# Nanobody mutants against a YlxR family protein

The target was a YlxR family protein from Bacillota, or possibly one domain of it. Its site combined a lysine-rich helical surface with a neighbouring stretch of strand and loop. All structures and effects described here came from a prediction model and may not reflect real binding.

Target sequence: MKTPIIKKVPMRKCVITGNQFPKKDLLRVVREPDGKVTIDDTGKVRGHGVYLCKDSDVIKAAKKKHILDRFLEIQVPDEIYDELLKKVSQGE

Starting binder, a 120-residue nanobody (VHH): QVQLQESGGGLVQAGGSLRLSCAASGSFISRYIVDWDRQAPGKQRELVATILLKDGTVYADSVKGRFTISRDNAKNTVYLQMNSLKPEDTAVYYCNALNIRNGSGLKDYWGQGTQVTVSS

Here is the predicted structure of the unmutated complex.
């Protein structure tokens, strides 16, 4: 009997839904050490990061409730939320 | 669609505690992001606490460490435990349930509110 291949893809939790996905399938928003908030396309930006599903309903809910601000403990500009929405819609 | 009814408000002295309840009917409360908001006279409504779909919680800075939001799925109810109350906490408290999966976009539902008065 073959030993099953252990999944080695890093998994992260979407803070809105609580569901886990491969890290590459999530949007990461980072509070950098200097307080700058950025969307991290690389996975390599240093700082406190939170993850969201690539799902427009999830991002709209996060914007409406300003959820990222609470998790990152800093004011997150609306333009960050709007850029997240653009990234989800640009899959076409 | 969900219907929400708040209870547990009242008059309490500063330093006291109250527990608010938001009882849901017509749908399972576990399907919703649930907020407690408050509105004091002459002020804008403000977010107090949120419980997310798998029980992640966030709080306004003004209530951190004093208030706790929680969910009891068996009772279909969300709670706000309010400790170390201050006169500044005086407001009407509303619960809000947000369904992120409504087919026509984001749809939220509000309760009627419960008055909390904190005397000095």
């Amino acid at each position: 009997m073959k030993t099953p291949i252990i999944k080695k893809v890093p998994m992260r939790k979407c803070v809105i839904t609580g569901n886990q996905f491969p890290k590459k399938d999530l949007l990461r928003v980072v509070r950098e050490p200097d307080g700058k908030v950025t969307i991290d396309d690389t996975g390599k930006v240093r700082g406190h990061g939170v993850y969201l599903c690539k799902d427009s309903d999830v991002i709209k809910a996060a914007k409406k409730k300003h959820i990222l601000d609470r998790f990152l403990e800093i004011q997150v500009p609306d333009e960050i939320y709007d850029e997240l929405l653009k990234k989800v819609s640009q899959g076409e | 669609q969900v219907q929400l009814q708040e209870s547990g408000g009242g008059l309490v002295q500063a330093g006291g505690s109250l527990r608010l309840s938001c009882a849901a009917s017509g749908s399972f409360i576990s399907r919703y992001i649930v907020d407690w908001d408050r509105q004091a006279p002459g002020k804008q409504r403000e977010l107090v606490a949120t419980i997310l779909l798998k029980d992640g919680t966030v709080y306004a800075d003004s209530v951190k460490g004093r208030f706790t939001i929680s969910r009891d799925n068996a009772k279909n109810t969300v709670y706000l435990q309010m400790n170390s109350l201050k006169p500044e906490d005086t407001a009407v408290y509303y619960c809000n349930a947000l369904n992120i999966r409504n087919g026509s976009g984001l749809k939220d539902y509000w309760g009627q509110g419960t008055q909390v008065t904190v005397s000095s």

Residues are numbered sequentially along each chain, not by an antibody scheme. At the start, the binder's CDR2 lay against target Thr17, Gly18, Asn19, Arg70 and Phe71. CDR3 covered target Lys60, Ala61, Lys64 and Lys65 and reached the acidic Asp55 and Asp57. Every mutation was in the binder, and each mutant was compared with the parent, the best design up to that point.

## 1. p.Asp35Leu

This CDR1 mutant was predicted to bind worse. Asp35 had formed a salt bridge with target Lys65, whereas leucine could only rest against it. Binder Arg101 also lost its pairing with target Asp55 and Asp57. Hydrophobic contact was apparently a poor substitute for charge here.

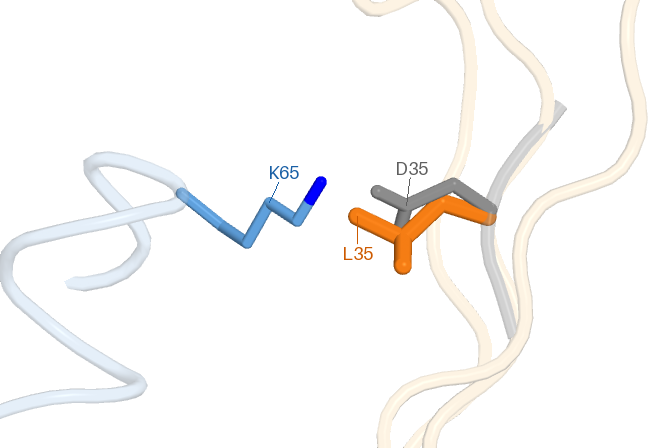
Close-up of p.Asp35Leu with target Lys65, showing the old side chain in gray, the new one in orange and the target in blue. Throughout, dashed lines are the polar contacts of just the one model drawn; the text follows the consensus of the predictions, so the two can differ.

## 2. p.Lys54Asn + p.Leu106Tyr

The pair was expected to give a much weaker binder. In the parent, Lys54 in CDR2 touched target Gly18 and hydrogen-bonded to Asn19, while Leu106 in CDR3 lay across target Lys60, Ala61 and Lys64. The mutant could not be placed reliably, so neither the shorter side chain nor the bulkier one could be singled out.

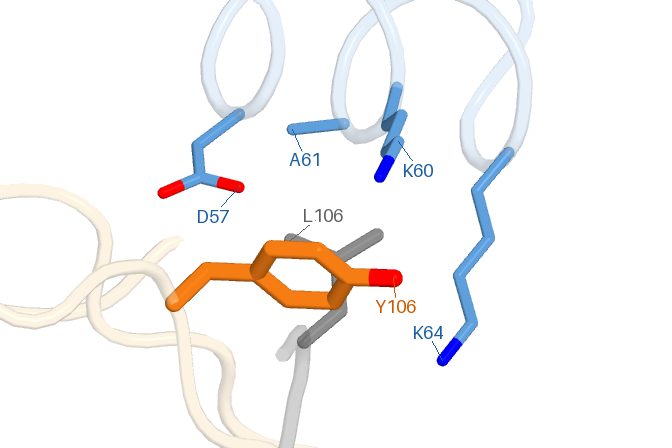
p.Leu106Tyr with target Asp57, Lys60, Ala61 and Lys64.

## 3. p.Leu52Asn

This CDR2 mutation was predicted to be strongly deleterious. Leu52 had packed against target Phe71, and with asparagine the binding mode became uncertain. A polar amide probably could not replace the hydrophobic cover on that ring.

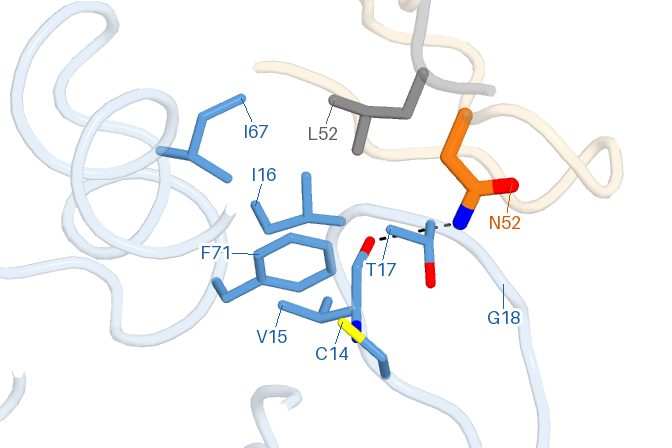
p.Leu52Asn with target Cys14 to Gly18, Ile67 and Phe71.

## 4. p.Tyr59Trp

The mutant was inferior by the score. Both aromatic side chains at this CDR2 position only grazed target Arg70, so the contacts did not explain the decline.

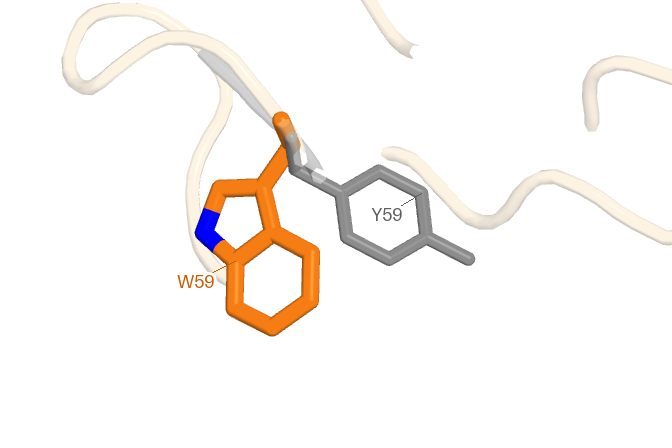
p.Tyr59Trp, with no target residue near enough to draw.

## 5. p.Asp35Asn + p.Asp108Ser

Together these mutations were predicted to be very harmful. Asp35 had paired with target Lys65, and Asp108 in CDR3 with target Lys64. No dependable complex emerged once both were uncharged. This suggested that the basic helical surface needed acidic partners, without showing which mattered more.

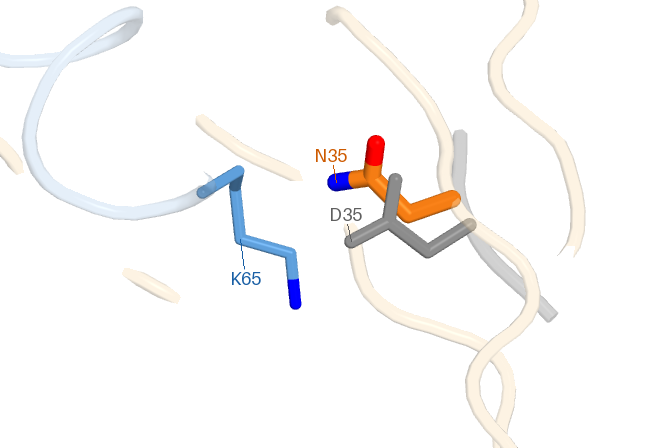
p.Asp35Asn with target Lys65.

## 6. p.Tyr32Leu

This CDR1 mutation was predicted to be beneficial, and the mutant became the parent. Neither tyrosine nor leucine kept a steady contact with the target, but binder Leu52 and Leu53 gained packing against target Ile16. The effect was probably indirect, perhaps through the smaller side chain letting CDR2 settle differently.

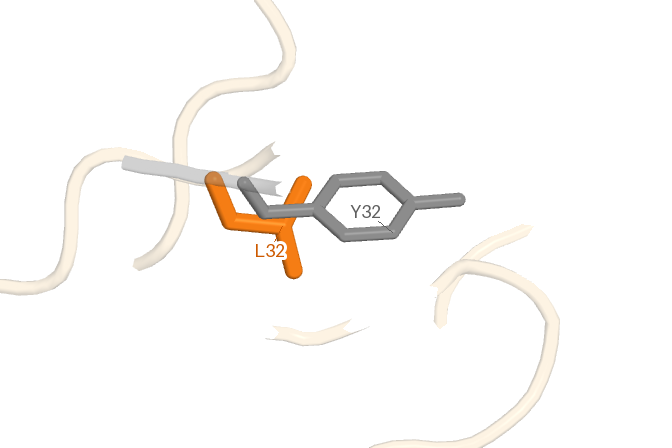
p.Tyr32Leu, with no target residue within drawing range.

## 7. p.Lys54Thr + p.Val58Ser

This CDR2 mutant was predicted to bind far worse. Thr54 hydrogen-bonded to the backbone of target Val15, giving up the lysine's contacts with Gly18 and Asn19. Ser58 still touched target Arg70 but, unlike valine, missed Phe71. Binder Asp35 and Thr50 also lost their polar bonds to target Arg70. Either mutation could have been responsible.

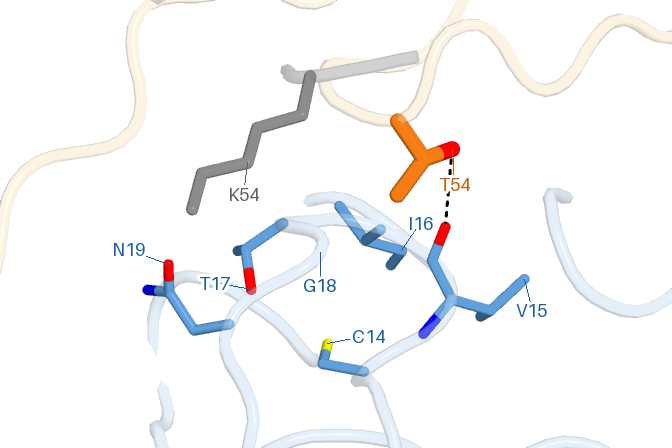
p.Lys54Thr with target Cys14 to Asn19.

## 8. p.Thr57Ser + p.Ile100Thr

The combination was far inferior by the score. In CDR2, Ser57 lost the threonine's marginal contact with target Phe71. In CDR3, Ile100 had packed on target Ala61, but Thr100 only brushed Ala61 and Asp57. Binder Leu52 and Leu53 also let go of target Ile16. Reduced nonpolar packing was a plausible cause, though the mutations were not tested separately.

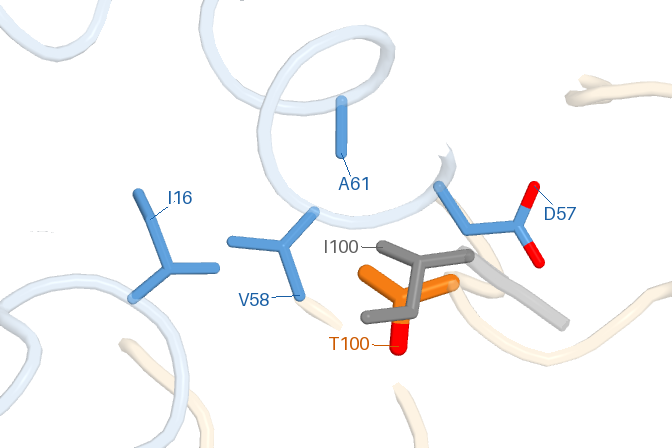
p.Ile100Thr with target Ile16, Asp57, Val58 and Ala61.

## 9. p.Leu52Asn

On the parent carrying Leu32, this mutation was again expected to give a much weaker binder. Leu52 had by then been touching both target Ile16 and Phe71, and the asparagine mutant had no reliable placement. As in mutant 3, the likely cost was uncompensated loss of hydrophobic contact.

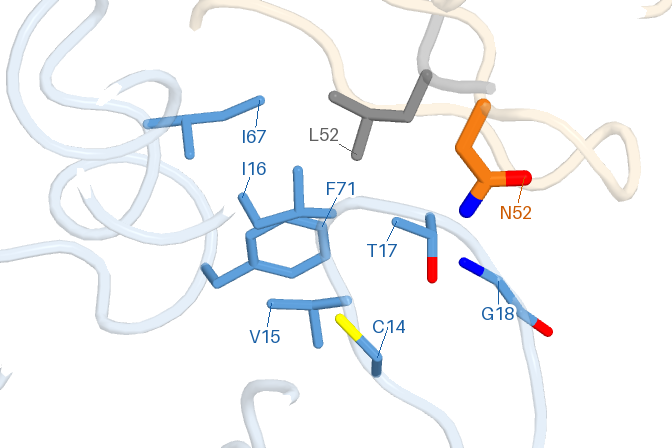
p.Leu52Asn with target Cys14 to Gly18, Ile67 and Phe71.

## 10. p.Leu52Asn + p.Gly56Met

This CDR2 mutant was predicted to bind better, and both mutations were carried forward. Asn52 left target Phe71, packed against Val15 and Ile16, and hydrogen-bonded to the Val15 backbone. Where glycine had made no lasting contact, Met56 reached target Lys13, Val15 and Phe71. Binder Ile33 picked up target Ile16 as Leu53 stopped packing on it, and binder Asp61 came near the like-charged target Glu73.

Comparison with mutant 9 showed that Met56 made the difference for a binder carrying Asn52. It plausibly took over covering target Phe71, freeing the amide to bond with the loop. Met56 was never tested with Leu52, so the asparagine's own value stayed unknown.

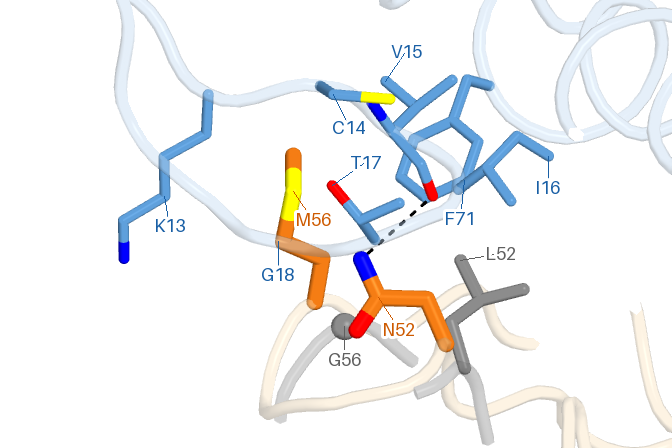
p.Leu52Asn + p.Gly56Met with target Lys13 to Gly18 and Phe71.

## 11. p.Val58Ala + p.Arg101Trp

The pair was predicted to be neutral, and the parent was kept. Ala58 preserved the valine's contacts with target Arg70 and Phe71. Trp101 in CDR3 gave up the salt bridges to target Asp55 and Asp57, but still lay against Asp57 and reached Thr17. Ring packing may have offset the lost charge.

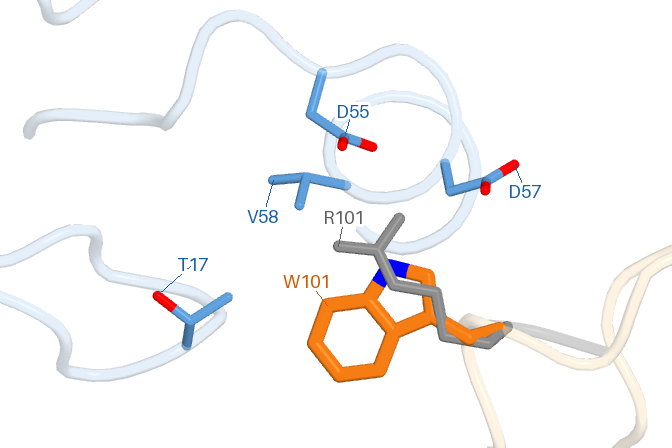
p.Arg101Trp with target Thr17, Asp55, Asp57 and Val58.

## 12. p.Leu53Pro

Proline at this CDR2 position was predicted to be harmful. It still packed on target Thr17, but the main-chain hydrogen bond to Ile16 disappeared, as did the bond from binder Lys54 to target Asn19. Proline lacks an amide hydrogen and restricts the backbone, either of which could have upset the pairing of the loops.

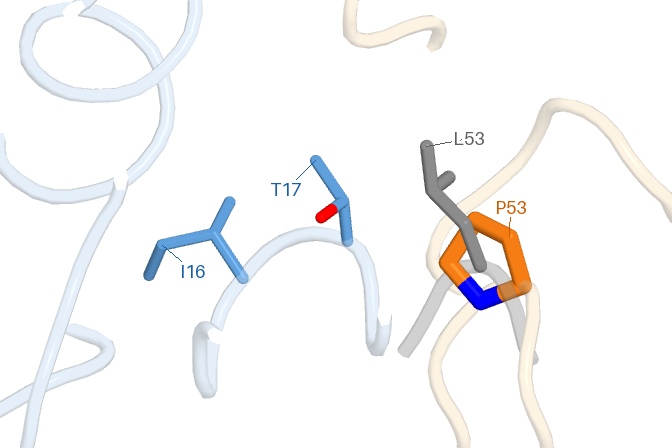
p.Leu53Pro with target Ile16 and Thr17.

## 13. p.Arg31Lys + p.Arg101Trp

The mutant was expected to bind about as well as the parent, which stayed in place. Position 31 in CDR1 made no steady target contact with either side chain. Trp101 again lay on target Asp57 without the arginine's salt bridges. Alongside mutant 11, this suggested that those bridges were replaceable.

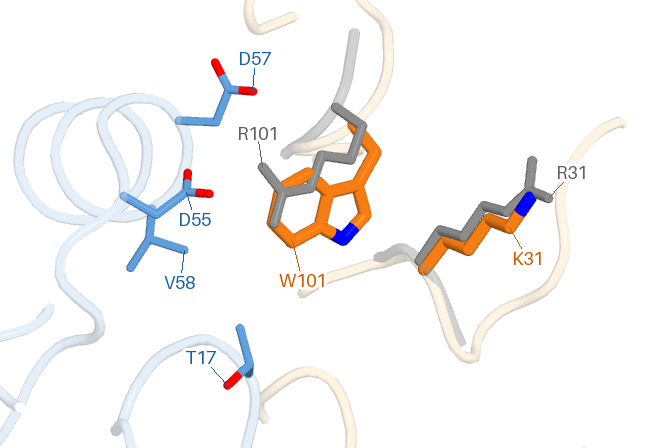
p.Arg31Lys + p.Arg101Trp with target Thr17, Asp55, Asp57 and Val58.

## 14. p.Ile33Leu

This CDR1 mutation was predicted to be harmless, with no gain, and was not retained. The side chain switched from target Ile16 to Lys65. Binder Leu53 lost its main-chain bond to target Ile16, and binder Asp55 its salt bridge to target Lys13. Those losses were evidently tolerable here.

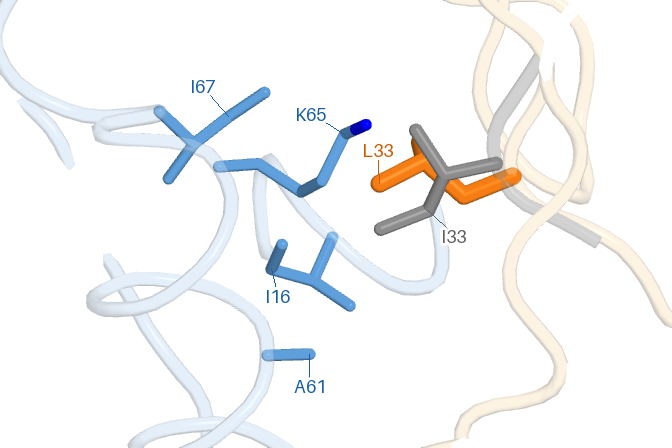
p.Ile33Leu with target Ile16, Ala61, Lys65 and Ile67.

## 15. p.Asp35Glu + p.Thr57Met

A much weaker binder was expected from this pair. Asp35 had bridged target Lys65 and Arg70, but the longer glutamate held only Lys65. Met57 lost the threonine's faint contact with target Phe71, and CDR2 contacts shifted from target Val15, Ile16 and Asn19 toward Thr17. Reach may have mattered as well as charge at position 35, although Met57 could have contributed.

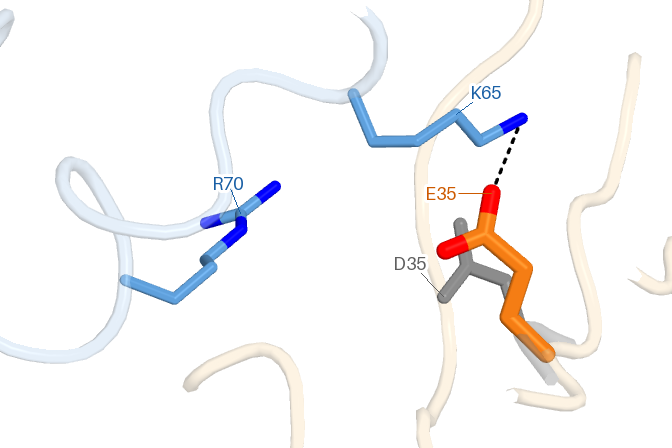
p.Asp35Glu with target Lys65 and Arg70.

## 16. p.Leu53Phe + p.Asp108Lys

These mutations were predicted to be severely deleterious, and the mutant had no trustworthy placement. Leu53 had sat against target Thr17 with its backbone bonded to Ile16, while Asp108 had been paired with target Lys65 in this parent. The new lysine probably faced charge repulsion, and the phenyl ring may have crowded the loop.

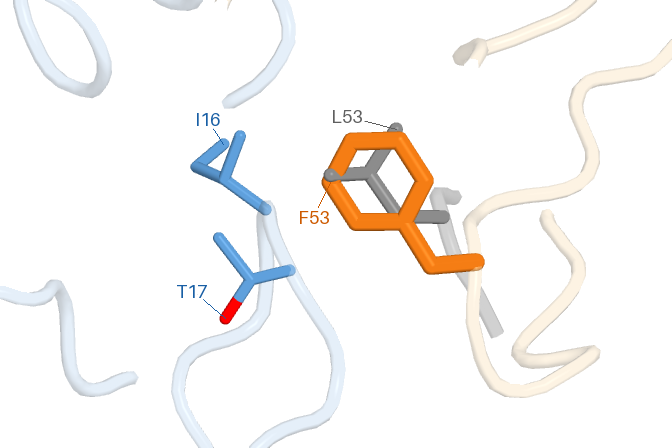
p.Leu53Phe with target Ile16 and Thr17.

## 17. p.Thr50Gln + p.Leu106Tyr

The mutant was predicted to bind much worse. Thr50 in CDR2 had packed on and hydrogen-bonded to target Arg70, whereas glutamine only skimmed Ile67 and Phe71. Tyr106 added target Ala61 to the leucine's contacts with Lys60 and Lys64, but CDR2 slid from target Val15 and Ile16 toward Thr17. Both mutants containing Tyr106 fared badly, though neither isolated it.

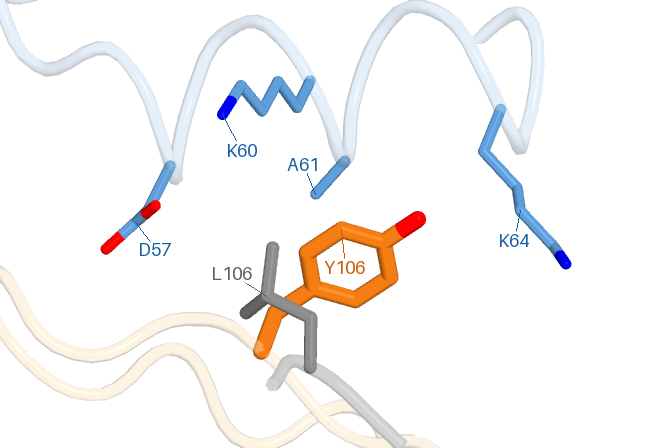
p.Leu106Tyr with target Asp57, Lys60, Ala61 and Lys64, with the old binder laid onto the new pose.

## 18. p.Ile100Leu + p.Leu106Ile

This CDR3 mutant was inferior by the score. Ile100 had packed against target Ile16 and Ala61, while leucine made only glancing contact with Thr17, Asp57 and Ala61. Ile106 extended its contacts to target Asp57 and Ala61, and CDR2 again shifted toward target Thr17. Since both swaps were between isomers, side-chain shape seemed to matter.

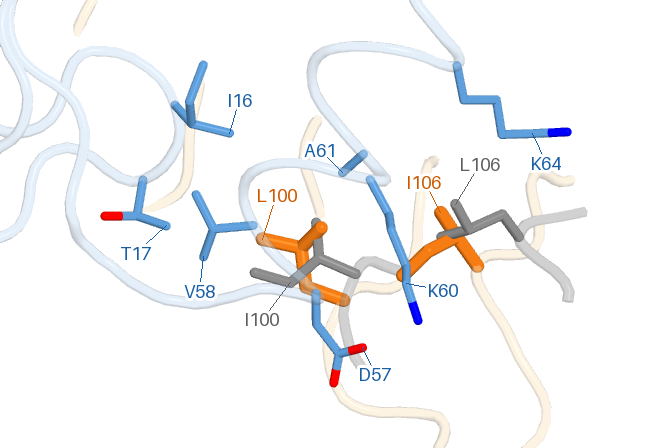
p.Ile100Leu + p.Leu106Ile with target Ile16, Thr17, Asp57, Val58, Lys60, Ala61 and Lys64.

## 19. p.Ile33Tyr + p.Met56Trp

The two aromatic substitutions were predicted to give a weaker binder. Tyr33 kept target Ile16 and added Lys65 and Ile67, while Trp56 added target Cys14 to the methionine's contacts. However, binder Asn52 lost its packing on target Val15, binder Asp55 its bridge to target Lys13, and binder Val58 its contact with target Arg70. The larger rings may have displaced their neighbours.

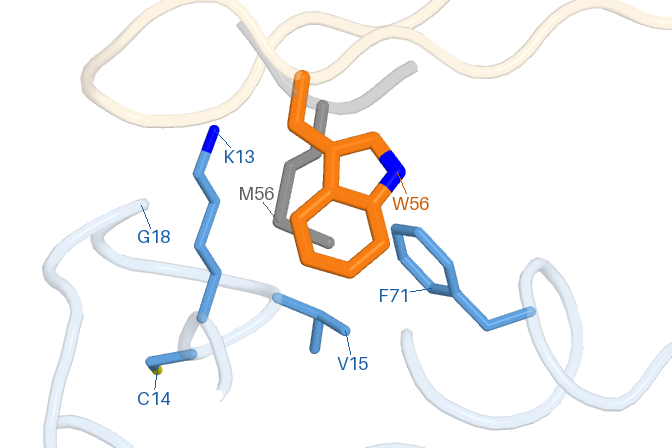
p.Met56Trp with target Lys13, Cys14, Val15, Gly18 and Phe71.

## The final design

The best design was mutant 10, carrying p.Tyr32Leu + p.Leu52Asn + p.Gly56Met relative to the start. It was predicted to bind far better than the starting nanobody, and its interface was modelled with confidence.

Final sequence: QVQLQESGGGLVQAGGSLRLSCAASGSFISRLIVDWDRQAPGKQRELVATINLKDMTVYADSVKGRFTISRDNAKNTVYLQMNSLKPEDTAVYYCNALNIRNGSGLKDYWGQGTQVTVSS

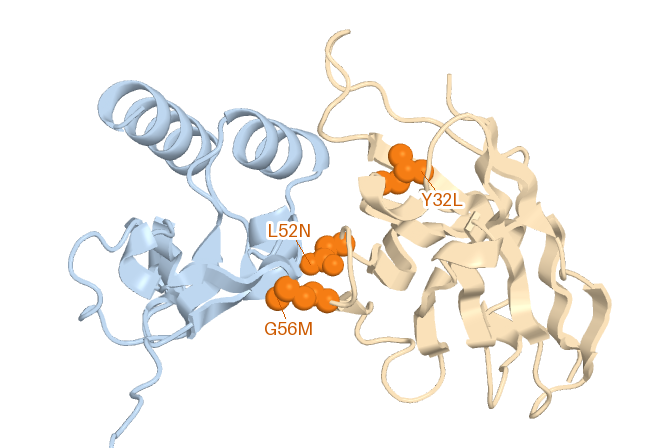
The whole final complex, with the target in pale blue, the binder in pale orange and side chains that differ from the start as orange spheres.

## What the target wants from a binder

The predictions favored hydrophobic cover on target Phe71 and a close fit to the target segment from Lys13 to Asn19. In the binder, flexible Met56 supplied the cover, while Asn52 and the Leu53 main chain bonded to the target backbone and Lys54 reached target Asn19. Leucine was preferred to tyrosine at binder position 32, apparently indirectly.

Along the helical surface, the predictions favored acidic binder residues, with Asp35 facing target Lys65 and Arg70 and Asp108 facing Lys65. Binder Thr50 hydrogen-bonded to target Arg70, and aliphatic Leu98, Ile100 and Leu106 packed around target Lys60, Ala61, Lys64 and Lys65. Binder positions 31, 33, 58 and 101 tolerated lysine, leucine, alanine and tryptophan, respectively.

The predictions argued against removing the charge at binder position 35, placing proline at 53 or tryptophan at 59, and using Asn52 without Met56. With less certainty, because the mutations came in pairs, they also disfavored losing Asp108, shortening Lys54, replacing Thr50 or Ile100, and putting bulky rings at binder positions 33, 53, 56 or 106.